# Side-chain replacements in an antibody Fv directed at a TusA family sulfurtransferase

A surface that mixes charged and nonpolar groups poses a chemical problem: a binder must cover the nonpolar parts while compensating any polar group that it deprives of water. The site studied here, on a sulfurtransferase TusA family protein from Desulfobulbales, was such a surface.

Target sequence, possibly a single domain: MAGNEDIILDFRNTFSSISLLKMTEVFSRMRPSQVMEIRGSDPDIRKDLLKVLPAASYEVLRDGESYTGPDFFRVRIRKCQD

Starting antibody Fv: VH: QVQLQQPGTELVNPGASLKMSCKTSGYSFTFDFIHWVKQTPGQGLEWIGAIDLDGSVISYSQKFKGKATLTTDTSSSTAYMQLSSLTSEDSAVYYCAREEDETGLYWGQGTSVTVSS VL: QIVLTQSPSSLAVSVGEKVTLSCKSSQSLLSSLSGKNKLAWYQQKSGRSPKLLLHWASTRDSGVPDRFTGSGSGTDFTLTISSVKAEDLAVYYCQQDLYLPLTFGGGTKLEIK

Modelled complex:
Amino acid sequence: MAGNEDIILDFRNTFSSISLLKMTEVFSRMRPSQVMEIRGSDPDIRKDLLKVLPAASYEVLRDGESYTGPDFFRVRIRKCQD
Amino acid sequence: QVQLQQPGTELVNPGASLKMSCKTSGYSFTFDFIHWVKQTPGQGLEWIGAIDLDGSVISYSQKFKGKATLTTDTSSSTAYMQLSSLTSEDSAVYYCAREEDETGLYWGQGTSVTVSS
Amino acid sequence: QIVLTQSPSSLAVSVGEKVTLSCKSSQSLLSSLSGKNKLAWYQQKSGRSPKLLLHWASTRDSGVPDRFTGSGSGTDFTLTISSVKAEDLAVYYCQQDLYLPLTFGGGTKLEIK
């Protein structure tokens, strides 16, 4: 059941400092091994967006559902154990 | 205090879909979540999922994935929950509830859904 | 998911008596980020929606009488009604919001003799 994650953050139409706050708040409520999907409209911010999460607290999933293109990205992360 | 308005009752046929509303009044400075909760005599209170007011953050209980779909209409300050493929097991009271700053839930009056058998 | 177990399932008391309701969590509800116990208590009268009584285990919501007190930390929590009134007839639920999915206890039904 690829792409059946519990939590979806869709920032494709808007992105702001509130978006970062939302992401960190939801991430704090995730159980270990739970998956979050993040969608955005500017691939250049993808790496910087993930930096707001605690270091070593997540892993980027390398399944076929993730996408980074010229005007859209979709990335899936899993909250780490421990 | 923020008020949540829900329709009082819905009678629906098995196999149909039902989209119910939760109209919010008032505005919070911080982002708020609208939670949906099912209440039955046998199962008690069950969390279905949550959506923030601008619809950008959505989470579901695993039990209700594929059954419930959460959306919002920001222009009317209304959250929606759609239940699909209704059966008698879906007969329940469905609450929407607003969470502010992680301090607990403030509940609407609930929608009593009866799926005719 | 976090399981909340409430006890007793029901009880009947006289007006003026002290009541203690238990909620036990399958894991600690103490948030390492905030230092708060992420537990709330609700009162639900027959035919009504739940009403928030307490959040963070012991913080009363606005307008809640001071005869309602919450205590406990970690996995063991208590709602105490110091002098029960007839209007306290209700089912009382605990709820955790530390981790998704949010979960509720099974409830304690309080009856007034």

All structures and outcomes were computed by a prediction model rather than measured, and real binding may differ. Binder residues carry the prefix H: (heavy chain) or L: (light chain), and unprefixed residues belong to the target. Numbering is sequential along each chain and follows no antibody scheme. Each mutant was made from, and compared with, the best design so far, called the current lead.

## Threonine in place of H:Asp52 and glutamate in place of H:Ser59

The starting design could not be placed reliably on the target, so neither of these CDR-H2 residues had assignable contacts. In predicted binding, the mutant with threonine at H:52 and glutamate at H:59 was inferior to the starting design. It moved a negative charge along the loop, but its placement remained uncertain and offered no explanation.

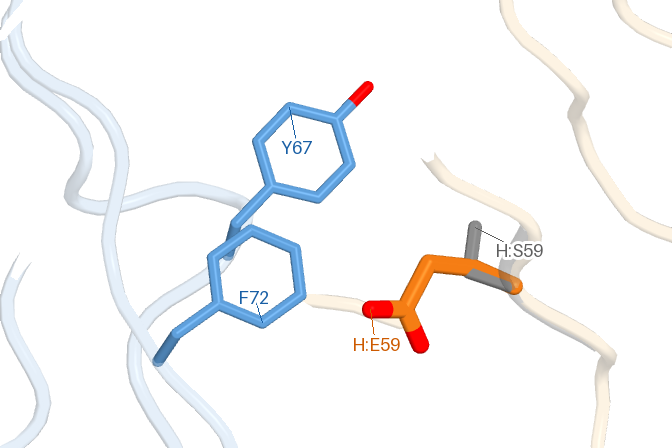
Glutamate (orange) in place of H:Ser59 (gray), with target Tyr67 and Phe72 (blue) and the old binder overlaid on the new pose. These views use one predicted model apiece and draw its polar contacts as dashes; the discussion ignores those that don't recur across predictions.

## Glycine in place of H:Ser56 and isoleucine in place of H:Glu102

These replacements removed a hydroxyl from CDR-H2 and a carboxylate from CDR-H3, neither with a known partner. The model indicated a weaker interface. Glycine adds flexibility and isoleucine adds nonpolar bulk, but without a dependable structure neither could be blamed.

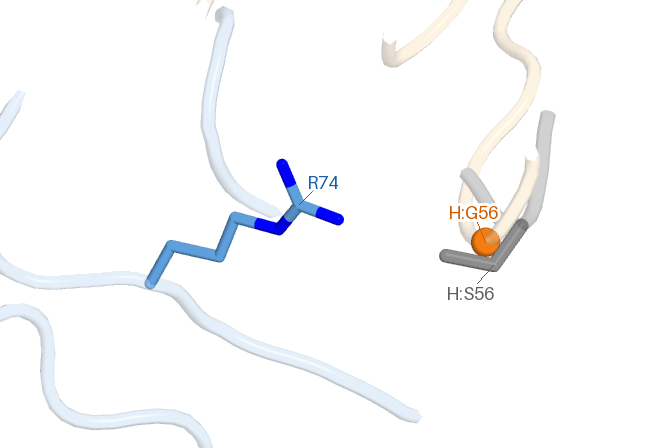
Glycine in place of H:Ser56, with target Arg74 and the old binder overlaid on the new pose.

## Tyrosine in place of H:Ser59

H:Ser59, still without a defined partner, was exchanged on its own for a large aromatic residue. The computed verdict was detrimental. Tyrosine produced no settled binding mode, leaving the cause unknown.

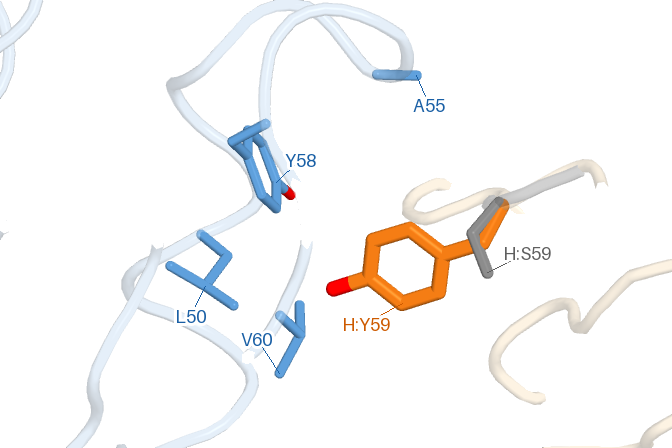
Tyrosine in place of H:Ser59, with target Leu50, Ala55, Tyr58 and Val60 and the old binder overlaid on the new pose.

## Glycine in place of L:Leu98 and methionine in place of L:Leu100

Two CDR-L3 leucines with undetermined contacts were replaced, one losing its side chain and the other becoming a flexible thioether. The mutant was expected to bind less well than the current lead. Its orientation on the target was too uncertain to show why.

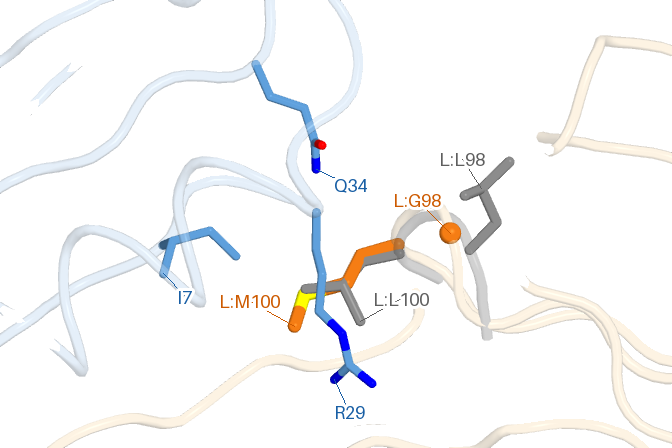
Glycine in place of L:Leu98 and methionine in place of L:Leu100, with target Ile7, Arg29 and Gln34.

## Glutamate in place of H:Asp54 and glycine in place of H:Glu102

This mutant lengthened an acidic side chain in CDR-H2 and deleted one in CDR-H3, both without established contacts. According to the model, the pair weakened the interface. No credible complex emerged to explain this, and the starting design remained the current lead.

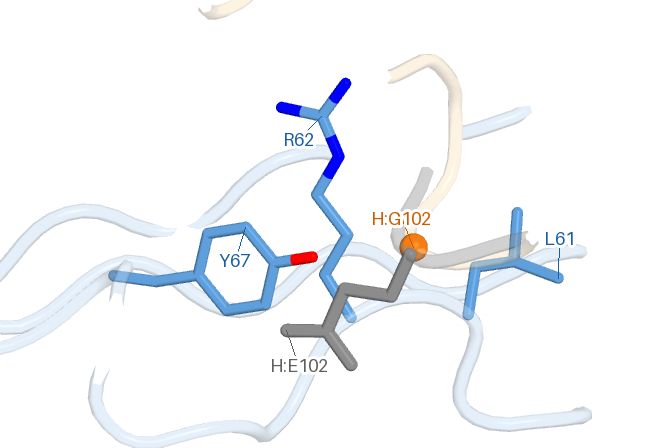
Glycine in place of H:Glu102, with target Leu61, Arg62 and Tyr67 and the old binder overlaid on the new pose.

## Threonine in place of H:Ile58 and asparagine in place of L:Asp97

These replacements roughly preserved shape while adding a hydroxyl to CDR-H2 and removing a charge from CDR-L3. Neither original residue had a known partner. The pair was predicted to be beneficial, and the mutant became the current lead.

The complex was now well defined. H:Thr58 formed a main-chain hydrogen bond with the backbone of Ile8, in a target strand, and L:Asn97 grazed Arg29, in a helix. A backbone bond does not require threonine, and the light-chain contact was marginal, so the contacts did not reveal which replacement mattered.

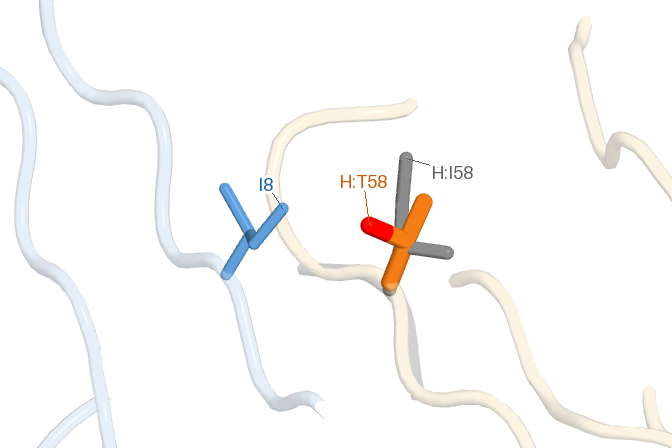
Threonine in place of H:Ile58, with target Ile8.

## Asparagine in place of H:Thr58 and aspartate in place of L:Asn97

Asparagine replaced the threonine paired with Ile8, and the residue beside Arg29 reverted to aspartate. Predicted binding was inferior to that of the current lead, and the defined binding mode disappeared. The restored charge may have been unfavorable, or asparagine may have suited strand pairing less well than a β-branched residue.

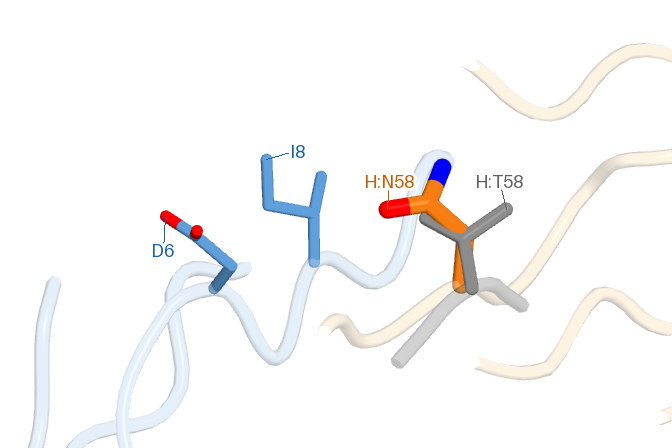
Asparagine in place of H:Thr58, with target Asp6 and Ile8.

## Threonine in place of H:Phe31 and asparagine in place of H:Glu102

H:Phe31, in CDR-H1, had rested against Ile18 and Lys22. H:Glu102 had lain against Arg29 and formed a salt bridge with it, although close to the like charge of Glu25. The model reported a weaker interface and could no longer position the binder reliably. Lost aromatic packing, the lost ion pair or both could have been responsible.

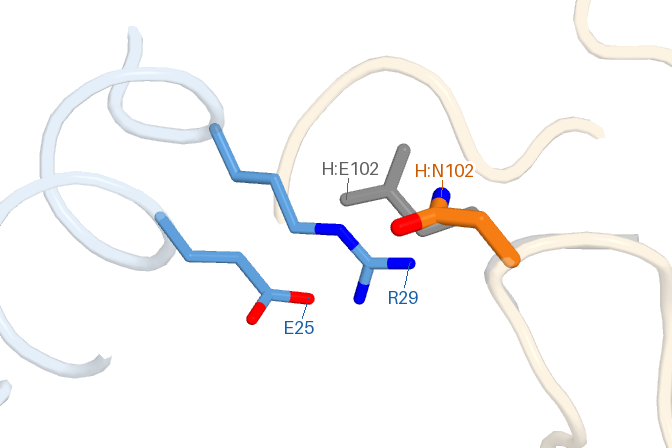
Asparagine in place of H:Glu102, overlaid on the earlier design's pose, with target Glu25 and Arg29.

## Tyrosine in place of H:Asp54

Tyrosine replaced an aspartate that had formed a salt bridge with Lys22. The mutant received an unfavorable computed verdict and had no dependable placement. A bulky, neutral ring probably could not substitute for a compact carboxylate beside the lysine's positive charge.

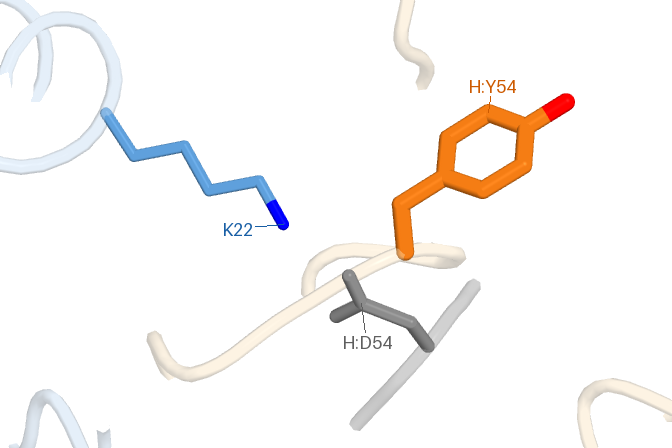
Tyrosine in place of H:Asp54, overlaid on the earlier design's pose, with target Lys22.

## Arginine in place of H:Glu102 and lysine in place of L:Tyr99

Basic residues replaced the glutamate paired with Arg29 and the CDR-L3 tyrosine that had lain across Arg29, Met30 and Arg31. In expected binding, the mutant was far inferior to the current lead. Its contacts could not be assigned, but adding positive charge opposite two arginines plausibly caused repulsion, in addition to the loss of the ring.

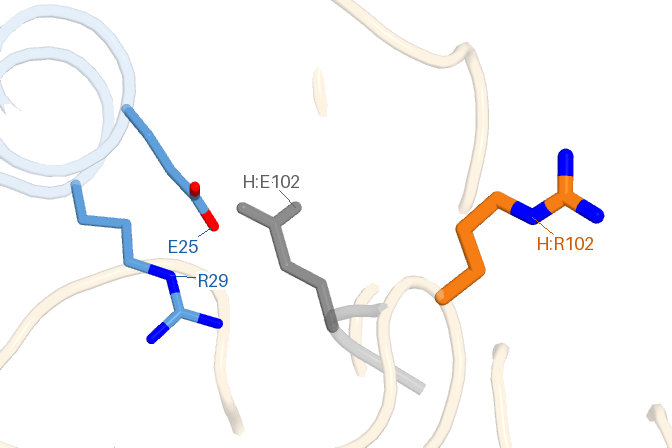
Arginine in place of H:Glu102, overlaid on the earlier design's pose, with target Glu25 and Arg29.

## Tyrosine in place of both H:Phe31 and H:His35

In CDR-H1, H:Phe31 had contacted Ile18 and Lys22, while H:His35 had only brushed Arg29. The two tyrosines weakened the modelled interface, and the binder's position became uncertain. Either the added hydroxyl at H:31 or the larger ring at H:35 may have been difficult to accommodate.

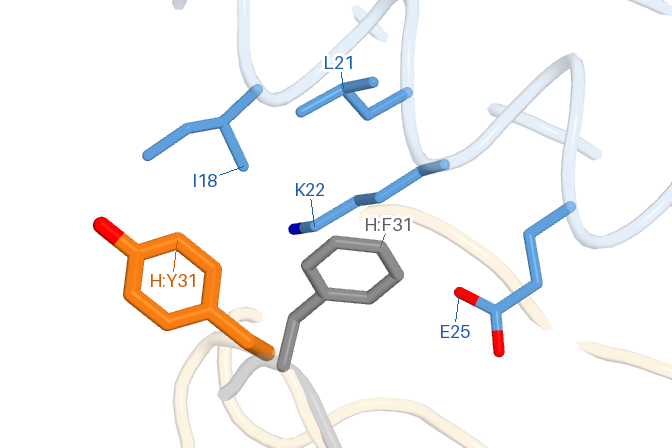
Tyrosine in place of H:Phe31, overlaid on the earlier design's pose, with target Ile18, Leu21, Lys22 and Glu25.

## Glutamate in place of L:Tyr99

The tyrosine covering Arg29, Met30 and Arg31 was exchanged on its own for an acid. The prediction was that this was detrimental, and no reliable complex resulted. Since the charge complemented the nearby arginines, the result suggested that this position depended more on the ring's broad packing surface.

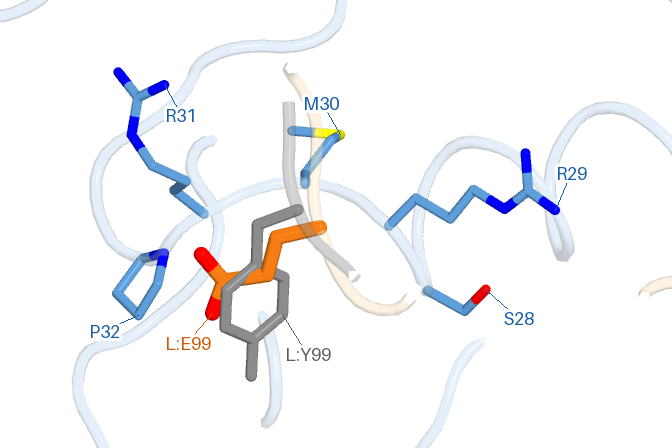
Glutamate in place of L:Tyr99, with target Ser28, Arg29, Met30, Arg31 and Pro32.

## Glutamine in place of H:Ser56 and aspartate in place of L:Ser31

H:Ser56 had paired its backbone with that of Asp10, touched Phe11 and hydrogen-bonded to Lys22. L:Ser31, in CDR-L1, had made no persistent target contact. The double mutant was superior in predicted binding and became the current lead.

H:Gln56 kept the serine's contacts and added hydrogen bonds to the backbone and side chain of Thr14, whereas L:Asp31 found no consistent partner. The amide's longer reach was a plausible explanation, although an indirect effect of the aspartate could not be excluded.

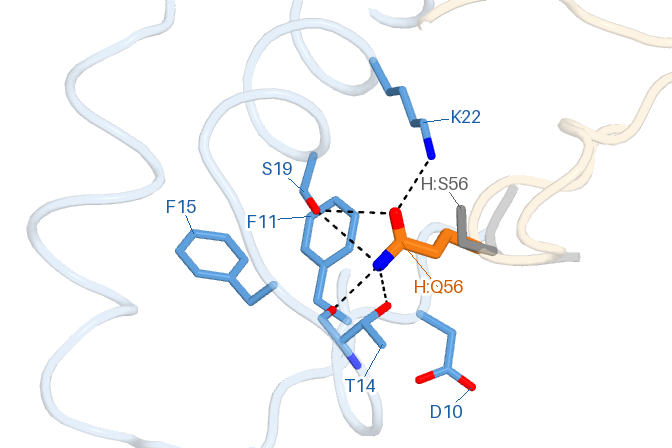
Glutamine in place of H:Ser56, with target residues including Asp10, Phe11, Thr14 and Lys22.

## Methionine in place of H:Gln56

A nonpolar side chain of similar length replaced the glutamine that had engaged Asp10, Phe11, Thr14 and Lys22. The model indicated a much weaker interface, with no trustworthy placement. Loss of the amide's hydrogen bonds may have contributed, but the contacts alone did not establish why the penalty was so large.

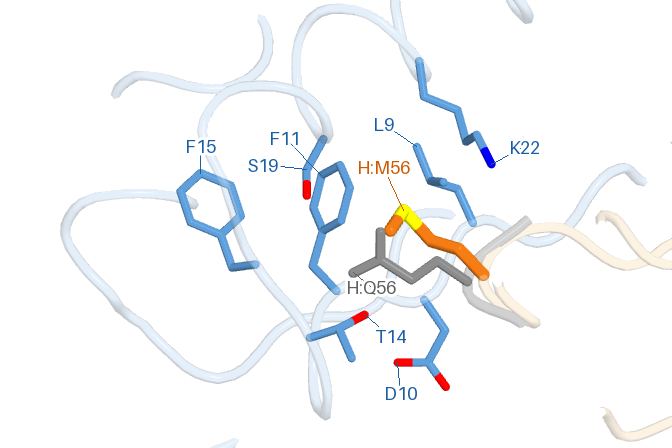
Methionine in place of H:Gln56, with target residues including Asp10, Phe11, Thr14 and Lys22.

## Glutamate in place of L:Pro101

Glutamate replaced a CDR-L3 proline that had only just reached Arg31. The computed verdict was strongly beneficial, and the replacement was carried forward.

L:Glu101 formed a salt bridge with Arg31. Elsewhere, H:Val57 gained packing against Val26, H:Ser59 a hydrogen bond to the Asp6 backbone, and the L:Asn97 backbone a hydrogen bond to Arg29. In exchange, H:Phe33 left Val26, H:Gln56 lost its bond to the Thr14 side chain, and H:Tyr60 lost its backbone pairing with Asp6. The gain probably came from giving Arg31 a charged partner, perhaps helped by releasing proline's constraint on the loop.

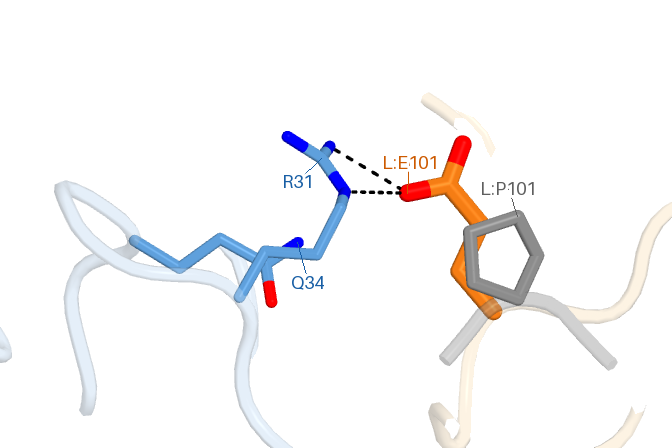
Glutamate in place of L:Pro101, with target Arg31 and Gln34.

## Leucine in place of H:Gln56 and glutamine in place of H:Glu102

In the current lead, H:Gln56 touched Phe11 and bonded to Lys22 and the backbones of Asp10 and Thr14. H:Glu102 lay against Arg29, now without a salt bridge, and remained near Glu25. In predicted binding, the mutant was on par with the current lead, which was retained.

H:Leu56 kept the Asp10 backbone pairing and rested against Lys22, while H:Gln102 kept the Arg29 packing without a like charge near Glu25. Relief of that repulsion may have offset the lost hydrogen bonds, or both replacements may have been neutral. The contacts did not explain why leucine was tolerated here when methionine had not been in an earlier background.

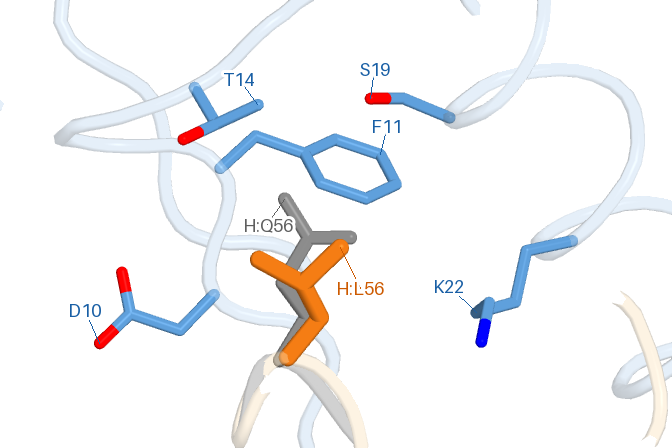
Leucine in place of H:Gln56, with target Asp10, Phe11, Thr14, Ser19 and Lys22.

## Threonine in place of H:Val57 and lysine in place of H:Glu99

H:Val57 had nestled among Leu9, Lys22 and Val26, and H:Glu99, in CDR-H3, had formed a salt bridge with Arg29. In the model, the replacements weakened the interface.

H:Thr57 still touched Leu9 and Val26, but H:Lys99 had no lasting contact. Arg29 also lost its packing against H:Glu102 and L:Leu100 and its bond to the L:Asn97 backbone. This pattern suggested that the charge reversal disrupted the arginine's surroundings, although threonine's contribution was not tested separately.

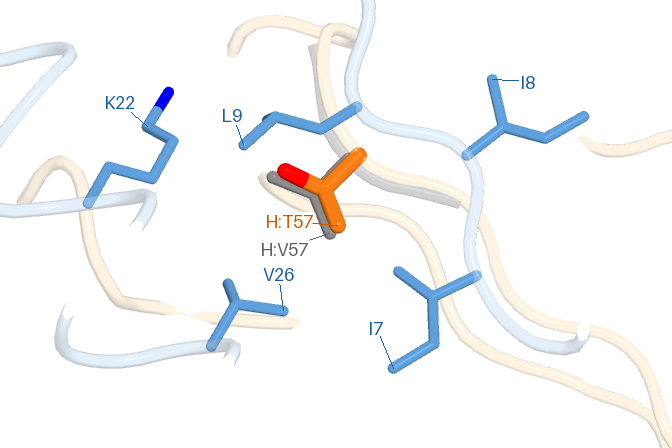
Threonine in place of H:Val57, with target Ile7, Ile8, Leu9, Lys22 and Val26.

## Serine in place of H:Thr30 and isoleucine in place of H:Thr58

H:Thr30, in CDR-H1, had touched Ile18, and H:Thr58 had paired with the Ile8 backbone. The replacements were computed to be inconsequential and were not carried forward.

H:Ser30 lost the Ile18 contact, while H:Ile58 kept the backbone bond. Tolerance of the original isoleucine hinted that L:Asn97 had mattered more than H:Thr58 when the two were introduced together, although the background had since changed.

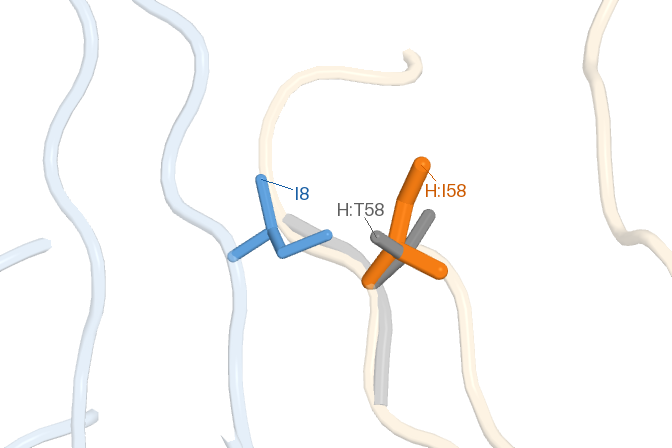
Isoleucine in place of H:Thr58, with target Ile8.

## The final design and the preferences of the site

The best design overall was the mutant that introduced L:Glu101, which also carried H:Gln56, H:Thr58, L:Asp31 and L:Asn97. It was predicted to bind far better than the starting design, through a confidently modelled interface.

Final sequence: VH: QVQLQQPGTELVNPGASLKMSCKTSGYSFTFDFIHWVKQTPGQGLEWIGAIDLDGQVTSYSQKFKGKATLTTDTSSSTAYMQLSSLTSEDSAVYYCAREEDETGLYWGQGTSVTVSS VL: QIVLTQSPSSLAVSVGEKVTLSCKSSQSLLDSLSGKNKLAWYQQKSGRSPKLLLHWASTRDSGVPDRFTGSGSGTDFTLTISSVKAEDLAVYYCQQNLYLELTFGGGTKLEIK

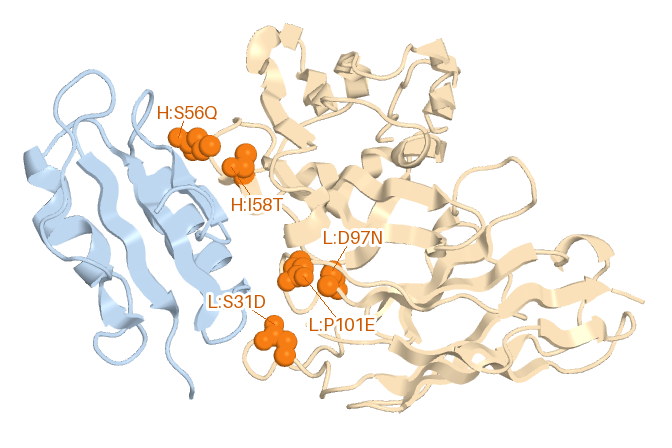
The final complex, with the target in pale blue, the binder in pale orange and side chains that differ from the start as orange spheres.

The predictions favored acids placed to meet the target's basic residues: H:Asp52 and H:Asp54 at Lys22, H:Glu99 at Arg29, and L:Glu101 at Arg31, the only gain traced to a single replacement. Negative charge was not favored everywhere. Tyrosine was preferred to glutamate at L:99, neutral asparagine appeared to suit L:97, and glutamine was tolerated at H:102 in a double mutant.

Around these ion pairs, the predictions favored aromatic or nonpolar packing, with H:Phe31 against the helix, H:Val57 between Leu9 and Val26, and L:Tyr99 and L:Leu100 at Arg29. CDR-H2 paired its backbone with Ile8 and Asp10, accepting β-branched threonine or isoleucine at H:58, while glutamine at H:56 also reached Thr14. The changes to avoid, on these predictions, were methionine at H:56, loss of the acid at H:54, loss of the ring at L:99 and, on the evidence of double mutants, positive charge facing Arg29 and Arg31.